The surface this binder covers, on a DUF4274 domain-containing protein from Actinomycetes, spans strands, helices and loops, with charged side chains lying among aromatic and aliphatic ones. The binder is a helical minibinder of 90 residues. Every structure and outcome here is a computed prediction, with no binding measurement behind it.

Target sequence: MHFYQDSDRSIKFRTEDPELVDLGLWLSFDMGFSFDCCLDALARVDDVLSGRSQTAGYDGNDYEVSMSNLAAVFAHIGGPPPTSCPMPTVKSAVEEYWRFLLTLPENPDVIRSYRPELPWHLAALLWWEEYWKRPHPYRGRIEGIPAQGPE

Starting binder: GPGQFRDLRAKVPYNPEDPNYYDLRAELTARNYELFNKLMREARAELGPDIPFAELERRAHARLAEIFDELLARIRAELREERREEERRR

Folding the sequences together gives this model.
């Protein structure tokens, strides 16, 4: 799956696999430009795949997502019957979306409340850890989520 | 917070039979993000630098809700015009 920002600055994606359409829509519509939402998704995927949780959920504007060790189920609010994707596929797509968000230029006109002196993804990481009171499970495991810091 | 745009996007119900649905939703996400950030700056200029961030957000969301229907109508009109241009080229 390939995410890109179109000339009108909207987030779009390409996939040749129709079974991945709802996964792409969930990421582009429900997470949008939010590092916070993407950090939540990464953590829930890892919590399930590591066995820390048997199941996890993610409810957005367009999708209610239910995760188990084998698959995620994408239920569009008011839409067709749910679709599912294998959890390894979901993990890869959420990680690709995180990397995609890191490529987007920061908008200096955005007012930020939490740690505005930090790059946005690092401020979002520290806010996530303050809110959930634990280290993010992707610490040291992906670009933009370092093993230590920023302190 | 992550849910602050949720209610506004719910005004565009899922409709995969609309040929413009996916483009509309993608453009709405980008324009709402940009417009919300502009309204945050305008609210801070109006209410002063000491306003609590949560009150600033509430004001910007209220203002966005006031103009959202016009924004949506404008995007729909633009997509209809693009479709007419494509049909004329066929």
């Amino acid at each position: 799956m390939h995410f890109y920002q179109d000339s009108d600055r909207s987030i779009k994606f390409r996939t040749e696999d129709p079974e991945l359409v709802d996964l792409g829509l969930w990421l582009s519509f429900d997470m949008g430009f939010s590092f916070d939402c993407c950090l939540d998704a990464l953590a829930r995927v890892d919590d399930v795949l590591s066995g820390r949780s048997q199941t996890a959920g993610y409810d957005g504007n367009d999708y209610e997502v239910s995760m188990s060790n084998l698959a995620a189920v994408f239920a569009h609010i008011g839409g067709p019957p749910p679709t599912s994707c294998p959890m390894p596929t979901v993990k890869s797509a959420v990680e690709e979306y995180w990397r995609f968000l890191l490529t987007l230029p920061e908008n200096p006109d955005v007012i930020r409340s939490y740690r505005p002196e930090l790059p946005w993804h690092l401020a979002a990481l520290l806010w996530w850890e303050e809110y959930w009171k634990r280290p993010h499970p992707y610490r040291g495991r992906i670009e933009g989520i370092p093993a230590q810091g920023p302190e | 917070g992550p849910g602050q745009f949720r209610d506004l996007r719910a005004k565009v119900p899922y409709n995969p039979e609309d040929p413009n649905y996916y483009d509309l939703r993608a453009e709405l996400t980008a324009r709402n993000y940009e417009l919300f950030n502009k309204l945050m700056r305008e609210a801070r200029a109006e209410l002063g630098p000491d306003i609590p961030f949560a009150e600033l957000e509430r004001r910007a969301h209220a203002r966005l809700a006031e103009i959202f229907d016009e924004l949506l109508a404008r995007i729909r009109a633009e997509l209809r015009e693009e479709r007419r241009e494509e049909e004329r080229r066929r």

Each variant is made from, and compared with, the baseline, meaning the best design so far.

Q: Does N to P at position 37, in the binder's second helix, strengthen, weaken or preserve binding?

A: It weakens it, by this prediction. Binder N37 rests against target V110, whereas the proline variant cannot be placed on the target with confidence. Proline lacks the backbone NH that a helix uses for hydrogen bonding, so it probably distorts this segment. N37 stays.

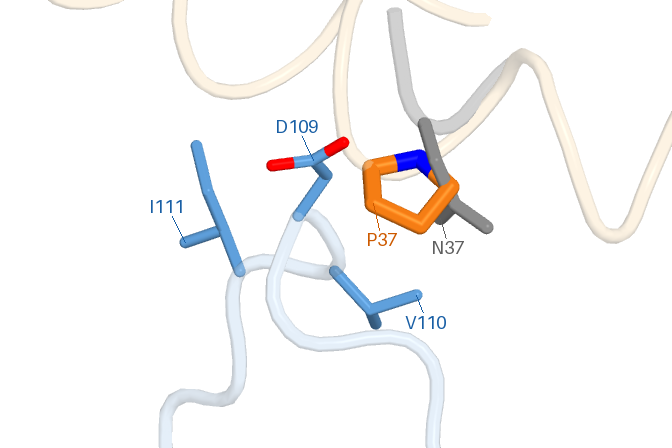
N to P at position 37, overlaid on the baseline pose, with the old side chain gray, the new one orange and target D109, V110 and I111 blue. Only one of the repeated predictions is pictured each time, with dashes for its possible hydrogen bonds; only those that persist from model to model count as bonds in the text.

Q: Is D to P at position 23, earlier in that helix, predicted to improve on the baseline?

A: No, it is a step backward. Binder D23 forms a salt bridge with target K12, and the variant has no reliable bound arrangement. Proline both removes the charge and may strain the helix, and either could be responsible. D23 is kept.

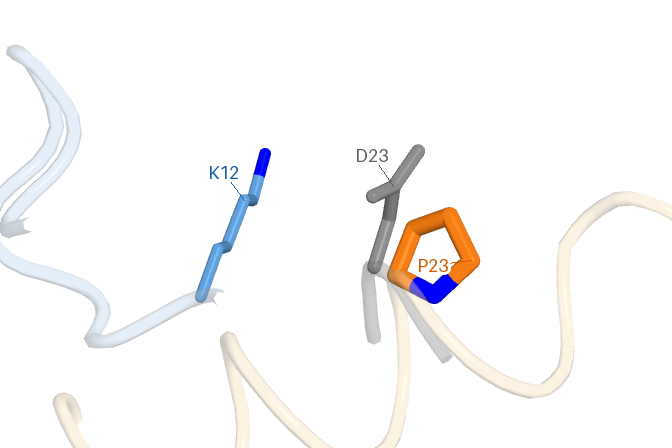
D to P at position 23, beside target K12.

Q: Is Y to T at position 14, in a binder loop, a help, a hindrance or neither?

A: A hindrance, as modelled. Binder Y14 lies against target H76 and P80; with threonine, the binder's placement becomes uncertain. A short, branched side chain may be unable to reach this patch. The tyrosine remains.

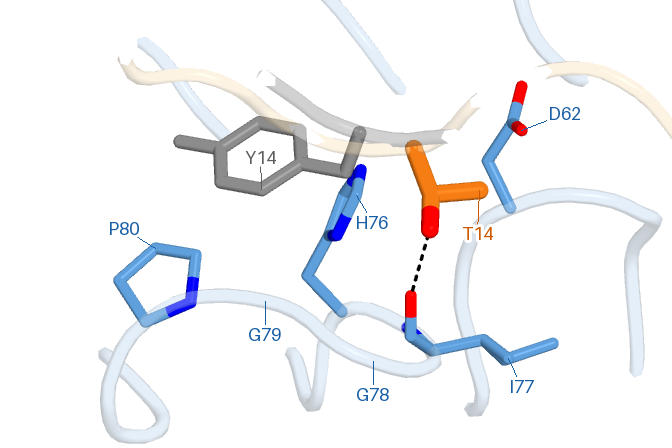
Y to T at position 14, with target D62 and the stretch from H76 to P80.

Q: Could Y to Q at position 14 cost the binder some of its grip?

A: No, the predicted grip stays about as before. The tyrosine's contacts with target H76 and P80 give way to glancing ones with H76, I77 and G78, and the binder shifts. Glutamine is longer and more flexible than threonine, which may explain why it is tolerated. The baseline keeps Y14.

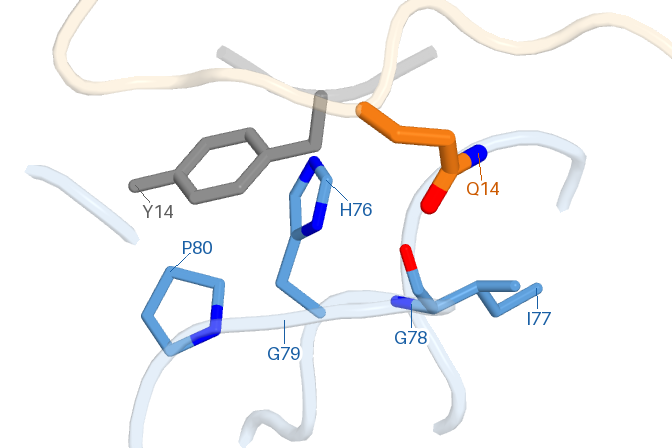
Y to Q at position 14, near target H76 through P80.

Q: What is the best estimate for Y to I at position 21, in the second helix: stronger, weaker or unchanged binding?

A: Weaker, by this estimate. Binder Y21 only grazes target H76, yet the isoleucine variant yields no convincing complex. So faint a contact does not explain the loss, though the ring might support the binder's own fold. Y21 stays.

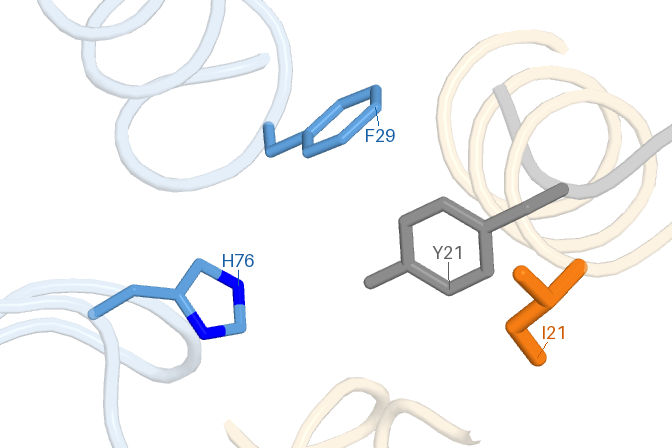
Y to I at position 21, overlaid on the baseline pose, with target F29 and H76.

Q: Is the variant with E to I at position 34, in the second helix, expected to beat the baseline?

A: No, the two are roughly equal. The salt bridge from binder E34 to target R9 is replaced by a nonpolar contact with target V110, and the binder settles differently. Binder P2 meets target Y131, binder Y33 meets target W120, and binder T29 hydrogen-bonds to the backbone of target F29. Meanwhile binder A26, A30 and R41 lose their packing against target K12, S10 and D109, respectively. Gains and losses seem to cancel, and the mutation is set aside.

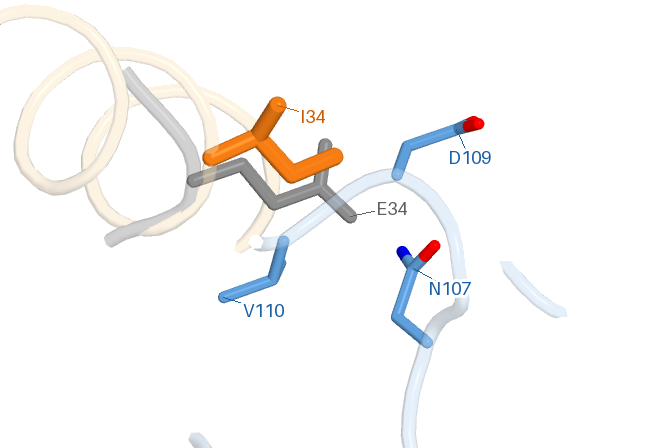
E to I at position 34, with the old binder overlaid on the new pose near target N107, D109 and V110.

Q: What is the verdict on E to D at position 34: help, hindrance or neither?

A: A help, the prediction says. Aspartate keeps the salt bridge to target R9 and also nestles against that residue. Binder A30 now touches target R9 too, while binder M40 reaches target I111 and binder F53 reaches target R112. The same charge on a side chain one carbon shorter may let the surfaces sit closer. D34 enters the baseline.

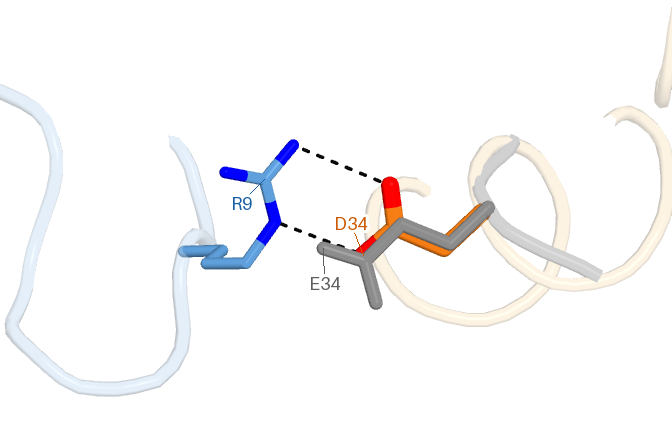
E to D at position 34, beside target R9.

Q: Could Y to L at position 33, next door in the helix, loosen the binder's hold?

A: No, the modelled hold is much the same. Leucine leans on target F33 as the tyrosine does, although binder A30 loses touch with target R9. This suggests that nonpolar bulk is enough here, with no need for a ring or hydroxyl. The baseline retains Y33.

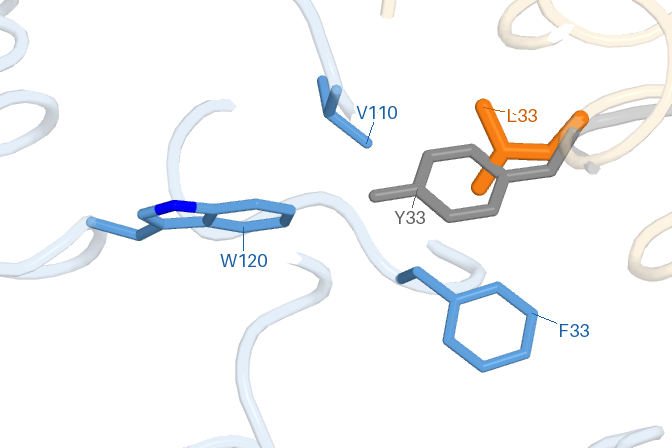
Y to L at position 33, with target F33, V110 and W120.

Q: Does Q to H at position 4, in the first helix, strengthen, weaken or preserve binding?

A: It preserves it, by this estimate. Binder Q4 merely brushes target D30 and N61, and histidine makes no lasting contact, so there appears to be little to lose. Q4 stays.

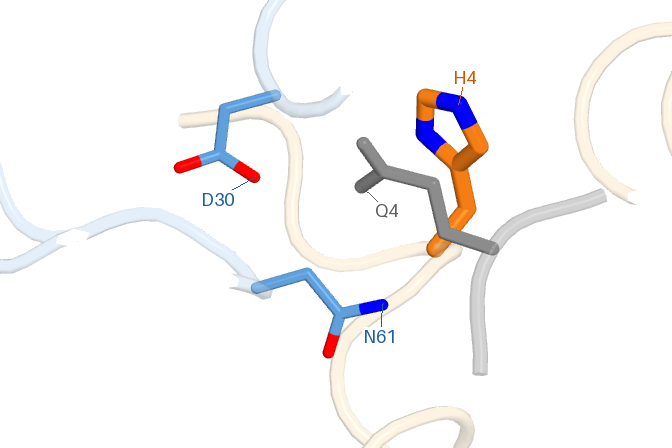
Q to H at position 4, near target D30 and N61.

Q: Is F to V at position 53, in the third helix, a predicted improvement?

A: No, it is a large step backward. Binder F53 covers target I111, R112 and S113, and with valine no trustworthy complex emerges. Valine is also hydrophobic, but probably too small to span this loop as the ring does. F53 is kept.

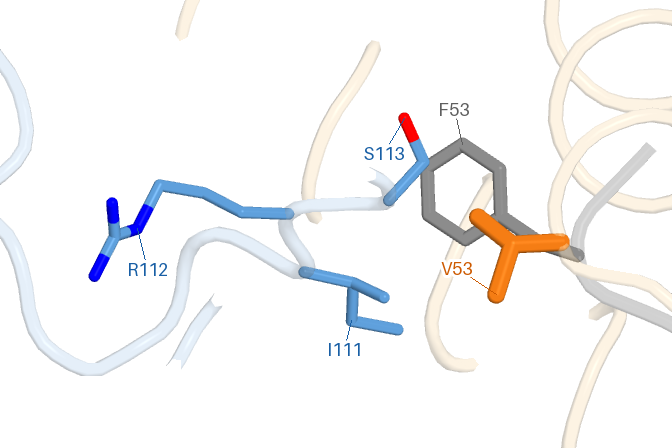
F to V at position 53, with target I111, R112 and S113.

Q: Does R to T at position 41, in the second helix, help, hinder or do neither?

A: It hinders predicted binding severely. Binder R41 lies along target D109 and I111, while the threonine variant finds no dependable placement. Arginine's long stem and positive tip plausibly suit that pairing of a nonpolar residue and an acid. Threonine has neither the reach nor the charge, and is less favorable in a helix. R41 remains.

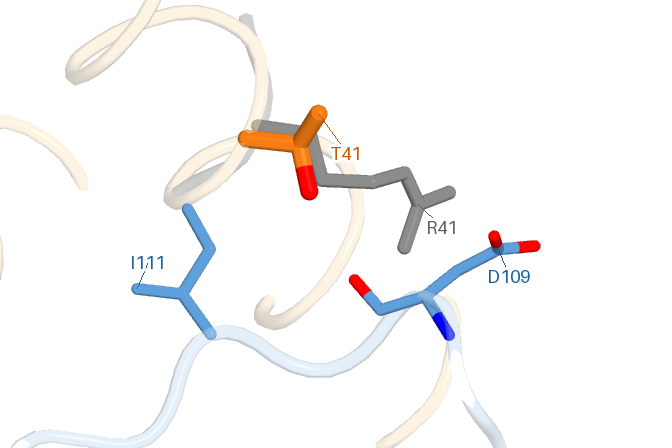
R to T at position 41, overlaid on the baseline pose, with target D109 and I111.

Q: Could E to R at position 27, also in the second helix, cost the binder some grip?

A: No, the predicted grip tightens greatly. Binder E27 puts a negative charge near target D8, whereas arginine forms a salt bridge with it. Turning repulsion into attraction is the likely reason, and it apparently outweighs the lost contact between binder Y22 and target F29. R27 joins D34 in the baseline.

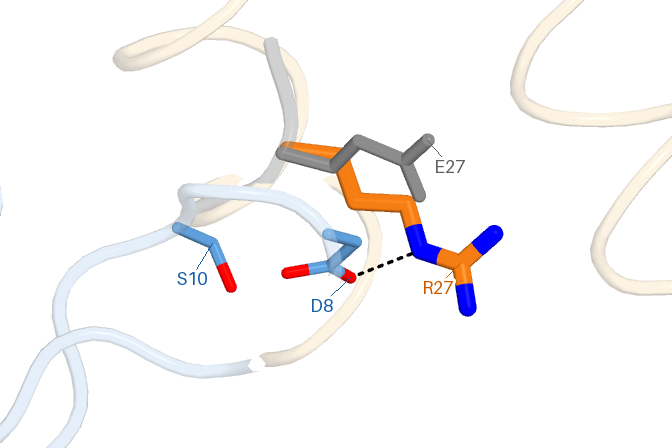
E to R at position 27, near target D8 and S10.

Q: Is binding strengthened, weakened or preserved by R to M at position 25, in the same helix?

A: Strengthened, as computed. Methionine keeps the arginine's contact with target F29 but gives up its salt bridge to target D62. Elsewhere, binder P2 meets target Y58, and the backbones of binder Q4 and F5 hydrogen-bond to target N61. Binder R9 loses its hydrogen bond to that residue's backbone and its contact with target I77, and binder A30 parts from target R9. A flexible, uncharged side chain may suit the F29 ring better, though the gain could also come from the first helix's new contacts. M25 is carried forward.

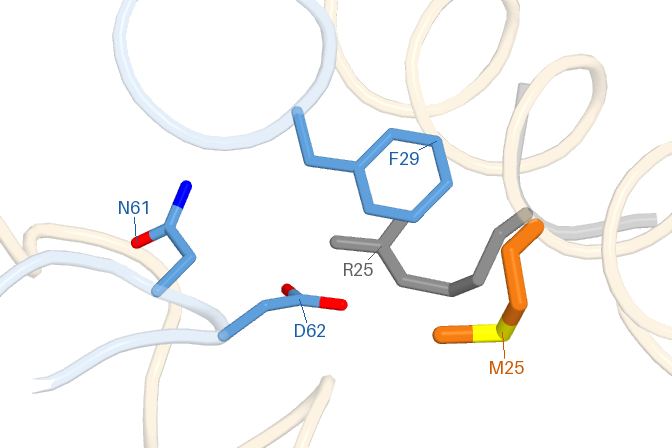
R to M at position 25, with target F29, N61 and D62.

Q: Is R to M at position 6, in the first helix, expected to improve on the baseline?

A: No, it falls behind. Binder R6 forms a salt bridge with target E64, hydrogen-bonds to the backbone of target G60, and bonds through its own backbone to target N61. Methionine only rests against N61. Binder P2 also loses target C37 and Y58, and binder Q4 loses its bond to N61. This polar patch seems to need arginine's charge and hydrogen-bond donors, and R6 stays.

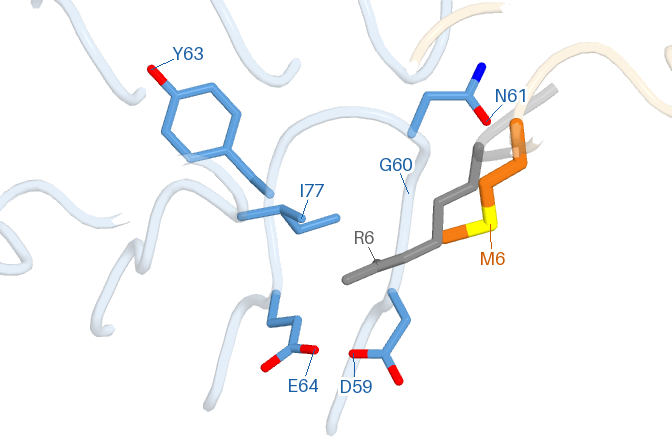
R to M at position 6, with target residues including G60, N61 and E64.

Q: Is A to Y at position 26, in the second helix, a help, a hindrance or neither?

A: Neither, really, in the prediction. Binder A26 skims target S10, I11, K12 and F29, and tyrosine makes firm contact with them all. However, binder D23 loses its salt bridge to target K12, and binder A30 trades target F33 for target R9. The added bulk seems to gain contact at its neighbors' expense. The baseline keeps A26.

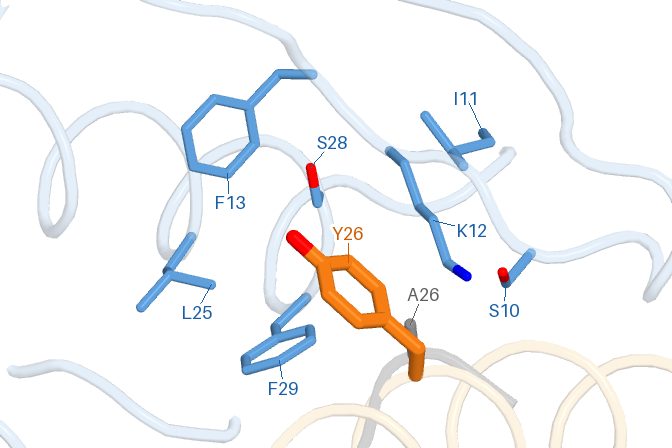
A to Y at position 26, with target residues including S10, I11, K12 and F29.

Q: Could Q to R at position 4, in the first helix, loosen the binder's grip?

A: No, the computed grip stays about level. Both residues hydrogen-bond to target N61 through their backbone, which probably explains why the side chain matters little. Binder A30 gains target R9 and loses target S10. Q4 is retained.

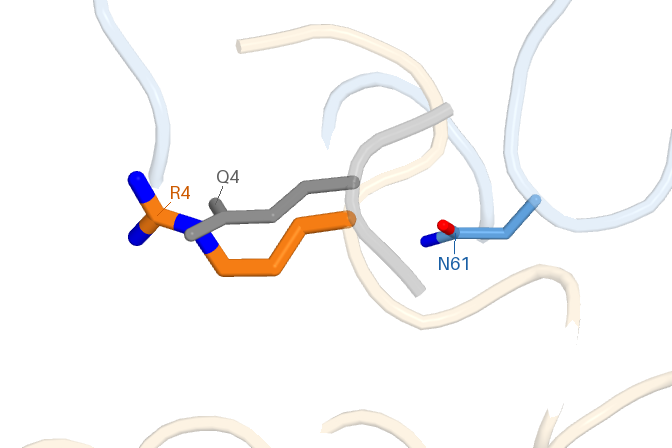
Q to R at position 4, beside target N61.

The best design overall combines R to M at position 25, E to R at position 27 and E to D at position 34, and its predicted binding ranks far above that of the starting binder.

Final binder: GPGQFRDLRAKVPYNPEDPNYYDLMARLTARNYDLFNKLMREARAELGPDIPFAELERRAHARLAEIFDELLARIRAELREERREEERRR

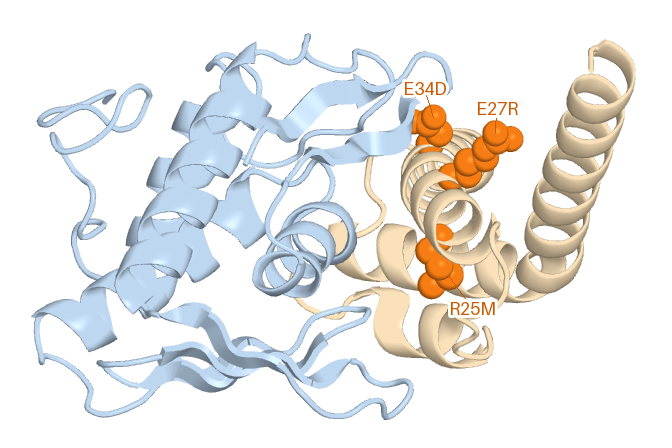
The whole final complex, with the target pale blue, the binder pale orange and the side chains that differ from the start as orange spheres.

Against this target, the predictions favor a second helix whose charges complement the surface: binder D23 opposite target K12, binder R27 opposite target D8, and the short acid D34 opposite target R9. They also favor methionine at binder position 25 against target F29, and accept tyrosine or leucine at position 33 against target F33.

Large side chains appear to anchor the binder on the target's loops. Binder R41 and F53 hold the stretch around target I111, and binder R6 engages target G60, N61 and nearby E64. Binder positions 4 and 26 tolerate the replacements tried, and position 14 accepts tyrosine or glutamine.

The predictions argue against proline in the second helix, an acid facing target D8, short branched replacements at binder positions 14, 21, 41 and 53, and a nonpolar substitute for binder R6.